User: The target is a SnoaL-like domain-containing protein from Pseudomonadota: MLKKSIVAFALFCALTPAVFAGNSENEQLNKKNVIDFYNKALNDKDFAAARPYLGDRYVQHNPMAKDGVAGFEQFIAFLKNKYPDSHSDIKQAFVDGDHVILHVEVTGREPGVTRAIIDIFRVDEQHKIVEHWDVTQNVPQKTASGNGMF

The starting design is a 91-residue minibinder: NNLEEEAAKLIKKFQDMAAYIVKDVLDYLGADDDHDDDAADFAFATAKYRFEQYVQSLALDDELEALVEDAVDEIKDDMEKAIRKWYEEAR

The two are predicted to dock like this:
């Protein structure tokens, strides 16, 4: 009577693929949540709609931005009031574990100025956004390569 | 002659953008409760960076850049004075 051995072997094999698939599913959820957050906050300028994507802490590393969830709320309110038509066009998005990277073209702030931004977000185990870095550069009218920045 | 006229138009454009940036920075950062020297330093660093990025993004050729570089430096000094005055008066 070998039925117990067959069931145990099949159960063991079935668990291994699910573990690897779960990590990939977490990455895709992290990327989706950051993209959805970014559009709600930066394009819609709707902090209330974006807030559920943030954790209790939002650690800010942009040297020109105020820290925390409150600092982010203040920035979105500023954008809504002064630059309601500004637009952040996500050109590329990447994910590696709990970090999501966006390559973004920003228009509609300073007159005649386009920005290129690399945003990096970290999400927690509940898939909430808890940390942000960026590097930004104004897009020059000419580039040495001739290829622009996007 | 034409190059000097172009430089003069650029200098006025730079003055206008610098004033725009200063007001924008003060509207955003000046809303904080803190109006000490550290806040003023941060506001100036922010405004200076944005202005330098603006000038750099125009990709001026060498001749035109040379004609405006003293004015660019003077504009940055004027930005600092305006920001520090604002923070002193806000205290």
């Amino acid at each position: 009577m070998l039925k117990k051995s067959i069931v145990a072997f099949a159960l063991f094999c079935a668990l291994t693929p699910a573990v690897f698939a779960g990590n990939s599913e977490n990455e895709q959820l992290n990327k989706k949540n950051v993209i959805d957050f970014y559009n709600k906050a930066l394009n819609d300028k709707d902090f209330a709609a974006a807030r559920p994507y943030l954790g209790d802490r939002y650690v800010q590393h942009n040297p020109m931005a105020k820290d925390g969830v409150a600092g982010f709320e203040q920035f979105i309110a500023f954008l809504k009031n002064k630059y309601p038509d500004s637009h952040s066009d996500i050109k590329q998005a990447f994910v590696d574990g709990d970090h999501v990277i966006l390559h973004v073209e920003v228009t509609g702030r300073e007159p005649g100025v386009t920005r290129a931004i690399i945003d990096i977000f970290r999400v927690d185990e509940q898939h909430k956004i808890v940390e942000h870095w960026d590097v930004t550069q104004n897009v020059p009218q000419k580039t040495a390569s001739g290829n622009g920045m996007f | 002659n034409n190059l000097e006229e172009e430089a003069a138009k650029l200098i006025k454009k730079f003055q206008d953008m610098a004033a725009y940036i200063v007001k924008d920075v003060l509207d955003y950062l000046g809303a904080d409760d803190d109006h000490d020297d550290d806040a003023a330093d941060f506001a100036f660093a922010t405004a200076k960076y944005r202005f330098e990025q603006y000038v750099q993004s125009l990709a001026l050729d060498d001749e035109l850049e040379a004609l405006v570089e003293d004015a660019v430096d003077e504009i940055k000094d004027d930005m600092e004075k305006a920001i520090r005055k604002w923070y002193e008066e806000a205290r």

How does it sit?

Model: On the binder's first helix, Tyr20 rests against target Pro111, Asp24 and Asp27 form salt bridges with target Lys82, and Tyr28 lies against target Phe75 and Phe78. On its second, Phe42, Thr46 and Tyr49 gather around target Met64, while Gln53 and Ser57 hydrogen-bond to the target backbone at Asn138 and Gln141. All structures and outcomes here are predicted rather than measured.

User: What does Tyr49Leu do to the binder?

Model: The design is about level by the score, so the start remains the parent sequence. Leucine only grazes target Met64 and loses tyrosine's hydrogen bond to the target's Thr136 backbone, while binder Gln53 lets go of target Asn138. The contacts don't explain why this costs so little.

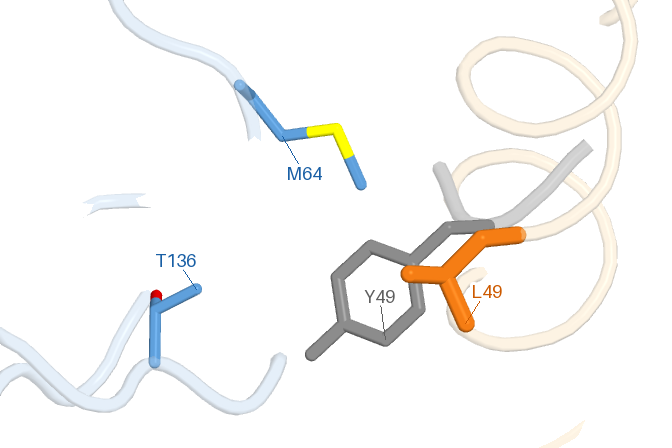
Tyr49Leu, with the old side chain gray, the new one orange, and target Met64 and Thr136 blue. Only one of the repeated predictions is pictured each time, with dashes for its possible hydrogen bonds; the text counts only contacts that most of the models share.

User: And Lys23Asp/Arg50His/Phe51Leu/Glu65Lys?

Model: This design is superior by the score and becomes the parent sequence. On the first helix, Asp23 forms a salt bridge with target Lys82, which lysine hardly reached. On the second, His50 gives up arginine's salt bridge to target Glu110 but removes a positive charge beside target Arg115. Binder positions 51 and 65 make no lasting contact before or after. Better charge matching may help, though no swap is isolated.

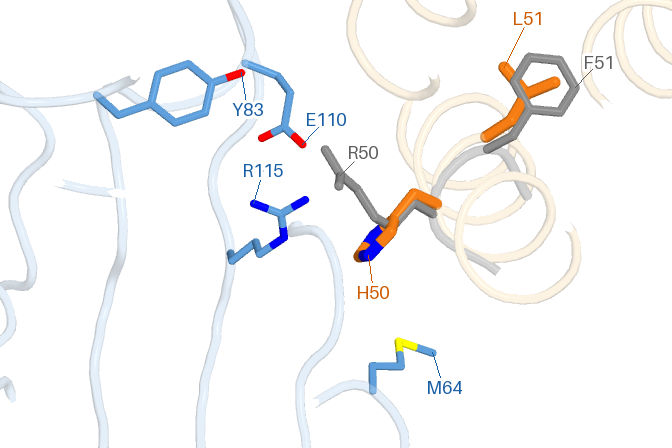
Arg50His and Phe51Leu, with target Met64, Tyr83, Glu110 and Arg115.

User: What about Ile11Leu?

Model: The score is essentially unchanged, and the swap is dropped. Neither side chain at this first-helix position keeps contact with the target.

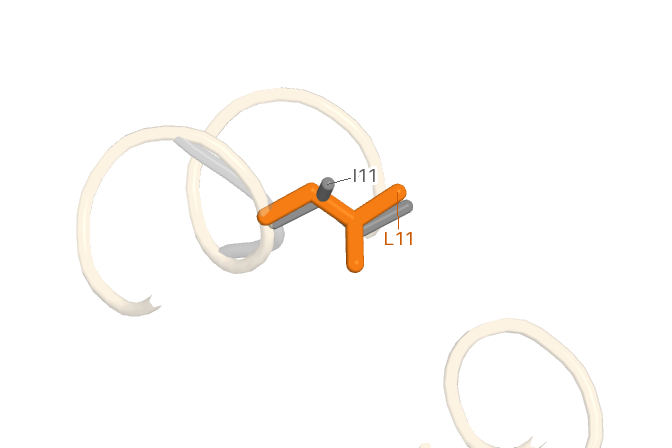
Ile11Leu, with no target residue near enough to draw.

User: How does Asp23Ser fare?

Model: By the score it is superior, and it carries forward. The salt bridge to target Lys82 gives way to hydrogen bonds from serine's side chain and backbone. With binder Asp24 and Asp27 nearby, that lysine may not need another acid.

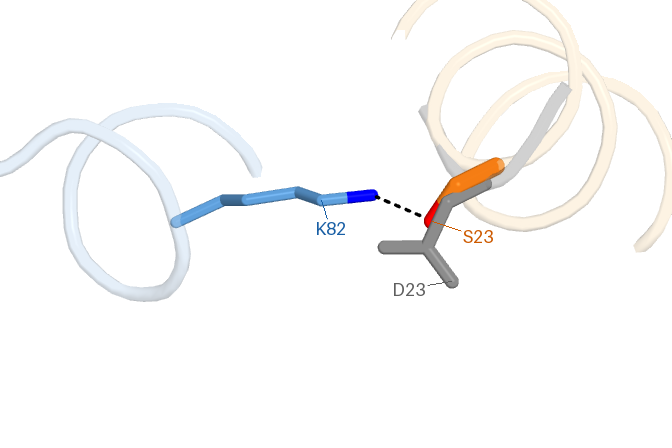
Asp23Ser beside target Lys82.

User: What happens with Tyr20Ile?

Model: The design is far superior by the score and is the new parent sequence. Both residues lean on target Pro111, so a smaller aliphatic side chain may simply fit there better than a ring. Elsewhere, binder Phe42 gains contact with target Pro63 and Met64, while binder Met17, His50 and Ala59 lose packing.

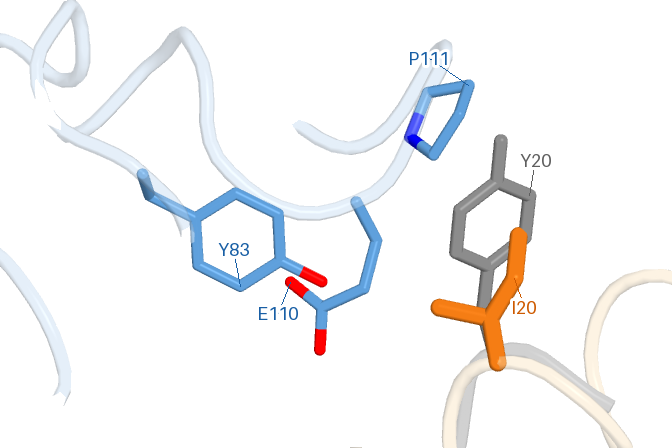
Tyr20Ile among target Tyr83, Glu110 and Pro111.

User: And Ser23Asp on that sequence?

Model: It roughly ties, so Ser23 stays. Serine's hydrogen bond to target Lys82 goes, and aspartate now only brushes that lysine. Serine's earlier advantage apparently depends on the surrounding sequence.

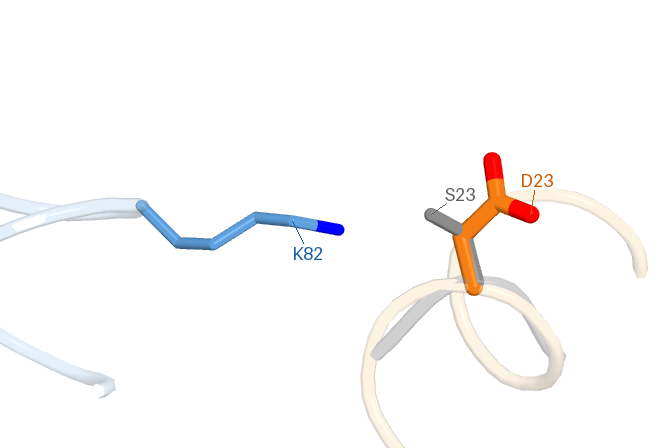
Ser23Asp beside target Lys82.

User: What comes of Ile20Phe/Leu58Ile?

Model: This pair is far inferior by the score and is discarded. Position 20 still meets target Pro111, and position 58, ending the second helix, still skims target Gln141. The contacts don't explain the drop, though the returning ring is a suspect.

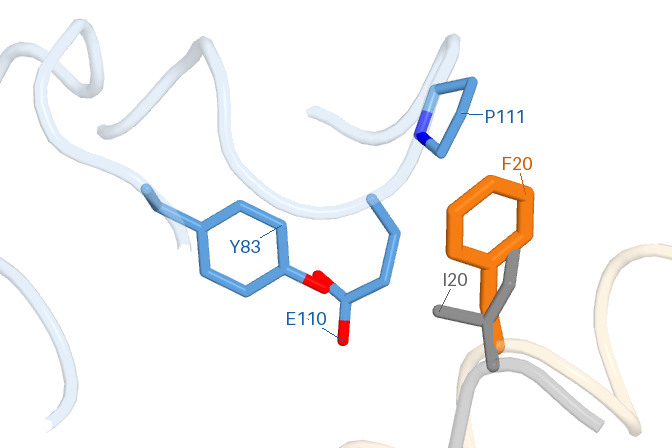
Ile20Phe with target Tyr83, Glu110 and Pro111.

User: How about Met17Lys/Ser23Glu/Phe44Tyr/Leu58Ala?

Model: By the score it is far inferior, and the parent sequence stands. On the first helix, Lys17 trades methionine's packing against target Glu110 for a hydrogen bond to the target's Pro111 backbone, and binder Ile20 loses that proline. Glu23 replaces serine's hydrogen bond with a salt bridge to target Lys82. Position 44 stays off the interface, and Ala58 loses leucine's faint touch on target Gln141. Disturbed packing around the proline is plausible, but no single swap can be blamed.

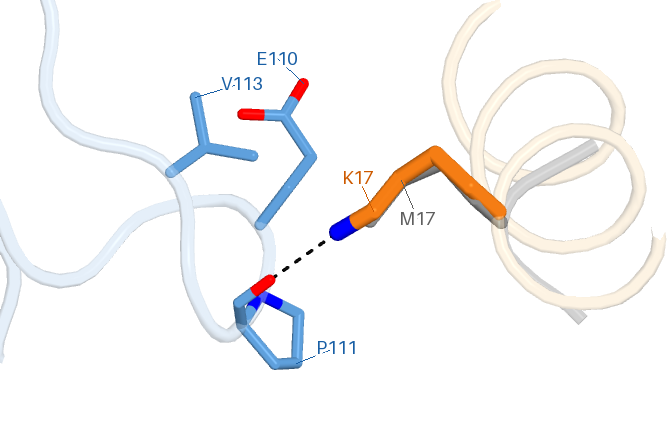
Met17Lys with target Glu110, Pro111 and Val113.

User: What of Asp24Leu/Asp27Glu/Tyr28Leu/Ala59Leu?

Model: The design is far inferior by the score and is set aside. It cannot be placed reliably, so its contacts are unknown. In the parent sequence, both aspartates pair with target Lys82, Asp24 hydrogen-bonds to target Tyr83, and Tyr28 covers target Gln74, Phe75 and Phe78; Ala59, in a loop, scarcely reaches target Lys142. Changing so much of the first helix probably removes an anchor.

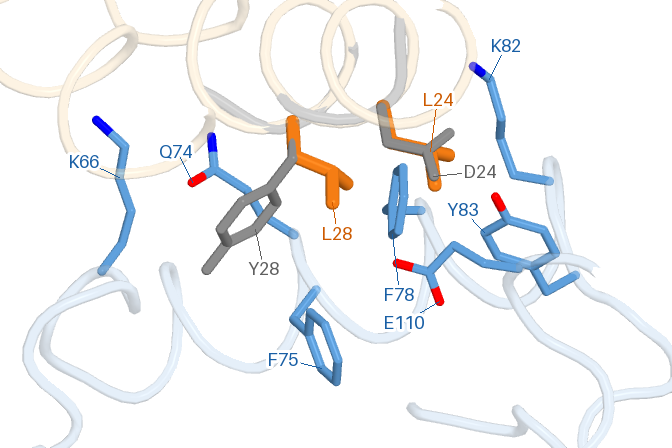
Tyr28Leu and Asp24Leu laid onto the earlier design's pose, with target Lys66, Gln74, Phe75, Phe78, Lys82, Tyr83 and Glu110.

User: What does Ile20Leu give?

Model: A comparable score, so Ile20 is kept. Leucine settles against target Glu110 rather than Pro111, suggesting that either aliphatic shape is accommodated.

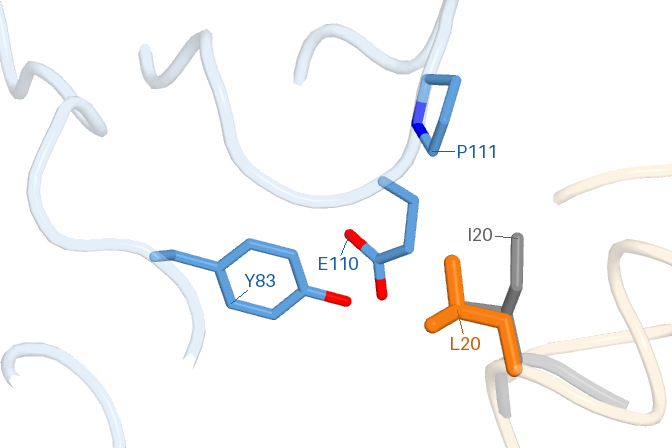
Ile20Leu among target Tyr83, Glu110 and Pro111.

User: And Asp24Pro/Ser57Asn?

Model: It is far inferior by the score and is not kept. No trustworthy pose emerges. Proline cannot reproduce aspartate's bonds to target Lys82 and Tyr83, and it tends to break helices. Yet binder Ser57 sat against target Asn138 and shared a backbone hydrogen bond with target Gln141, so either swap could be responsible.

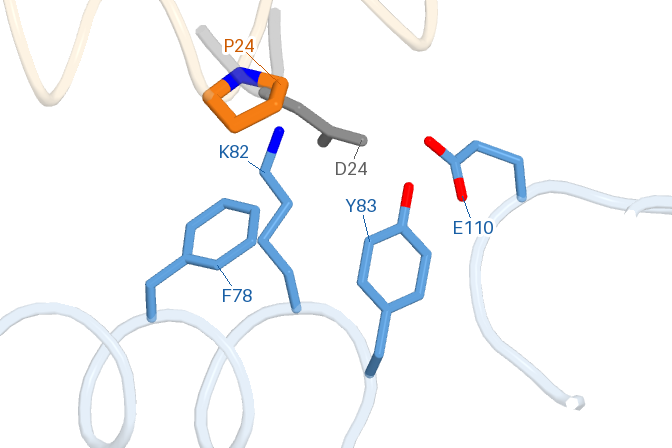
Asp24Pro laid onto the earlier design's pose, with target Phe78, Lys82, Tyr83 and Glu110.

User: What about Ile20Phe alone?

Model: The score marks it far inferior, so isoleucine stays. Phenylalanine touches target Tyr83 and Glu110 as well as Pro111, but more contact need not mean a better fit. Since tyrosine also trails isoleucine while leucine matches it, this site seems to disfavor aromatic bulk. This swap could account for the Ile20Phe/Leu58Ile result by itself.

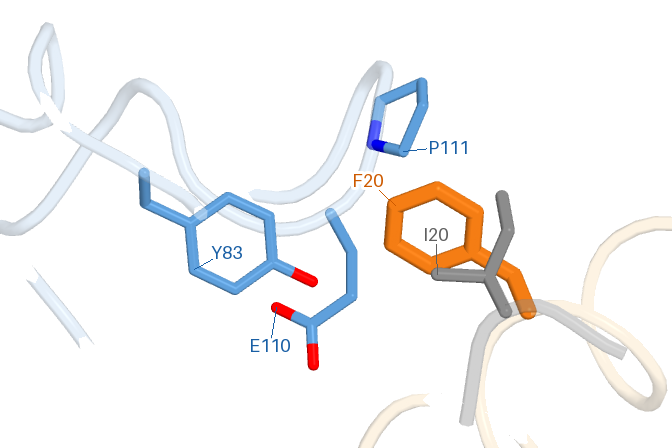
Ile20Phe beside target Tyr83, Glu110 and Pro111.

User: How does Leu58Gln/Ala59Ser do?

Model: Superior by the score, it becomes the parent sequence. Where the old residues made only glancing contact, Gln58 hydrogen-bonds to target Gln141, and Ser59 bonds to the target backbone at Gln141 and Lys142 while resting against that lysine. Polar groups appear to suit this target loop, though the two swaps' contributions cannot be separated.

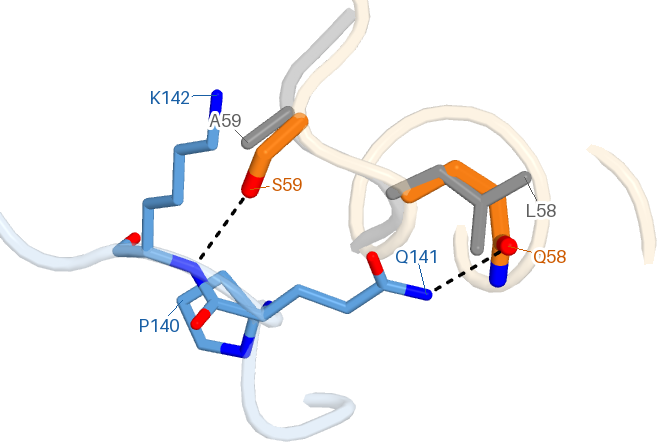
Ala59Ser and Leu58Gln with target Pro140, Gln141 and Lys142.

User: And Thr46Phe?

Model: That design is inferior by the score, so threonine remains. The ring, on the second helix, reaches target Pro63 in addition to Met64. Binder His50 gains contact with that methionine, but binder Phe42 loses it, suggesting that the added bulk displaces a useful neighbor.

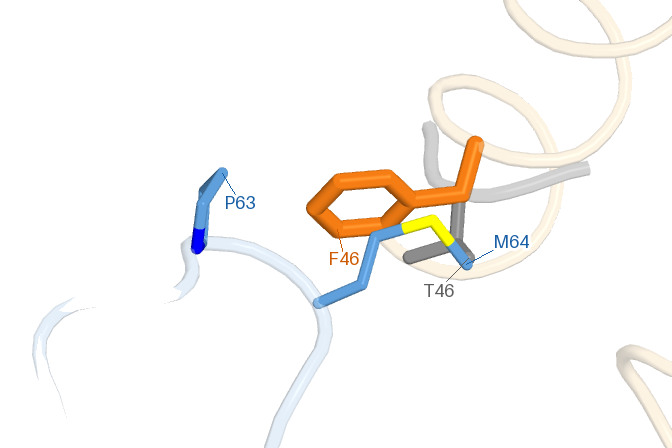
Thr46Phe with target Pro63 and Met64.

User: What does Met17Val/His50Trp do?

Model: By the score it is inferior, and neither swap is retained. Val17 loses methionine's contact with target Glu110. Trp50 presses against target Met64, Arg115 and Thr136, where histidine made little contact. Lost reach or added bulk could each be the cost.

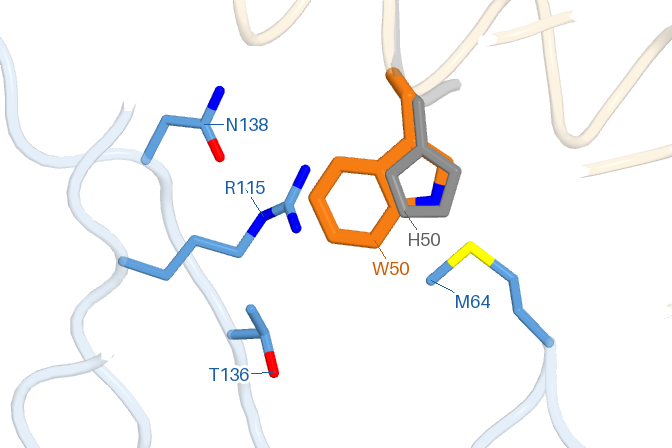
His50Trp with target Met64, Arg115, Thr136 and Asn138.

User: Which design is best overall?

Model: The one carrying Tyr20Ile/Lys23Ser/Arg50His/Phe51Leu/Leu58Gln/Ala59Ser/Glu65Lys. It is far superior to the start by the score, with a confidently predicted interface. Its sequence is: NNLEEEAAKLIKKFQDMAAIIVSDVLDYLGADDDHDDDAADFAFATAKYHLEQYVQSQSLDDELKALVEDAVDEIKDDMEKAIRKWYEEAR

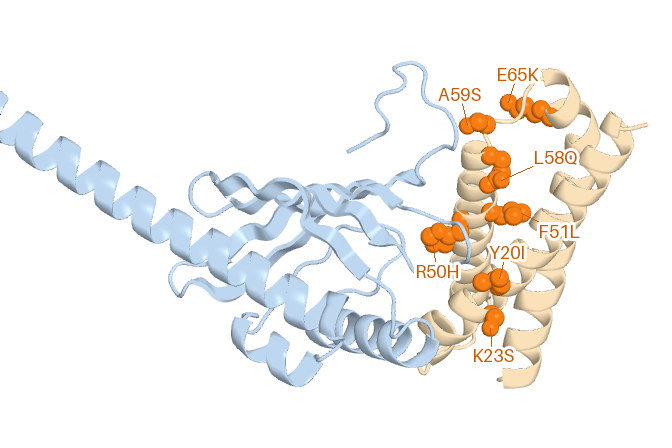
The final complex, with the target pale blue, the binder pale orange, and side chains that differ from the start as orange spheres.

User: What does this target want from a binder?

Model: On the first helix, the predictions favor acids at 24 and 27 around target Lys82, Tyr28 against target Phe75 and Phe78, and isoleucine or leucine at 20. Serine suits 23, although aspartate can match it, and Met17 reaches target Glu110. Positions 17, 24, 27 and 28 change only in combined swaps, so their individual importance is inferred.

Along the second helix and the following loop, they favor Phe42 and a small residue such as Thr46 against target Met64, then polar Gln53, Ser57, Gln58 and Ser59 to hydrogen-bond with the target loop from Asn138 to Lys142.

They disfavor aromatic rings at 20 and phenylalanine at 46. Less certainly, they argue against leucine or proline at 24, and against positive charge or great bulk at 50, beside target Arg115.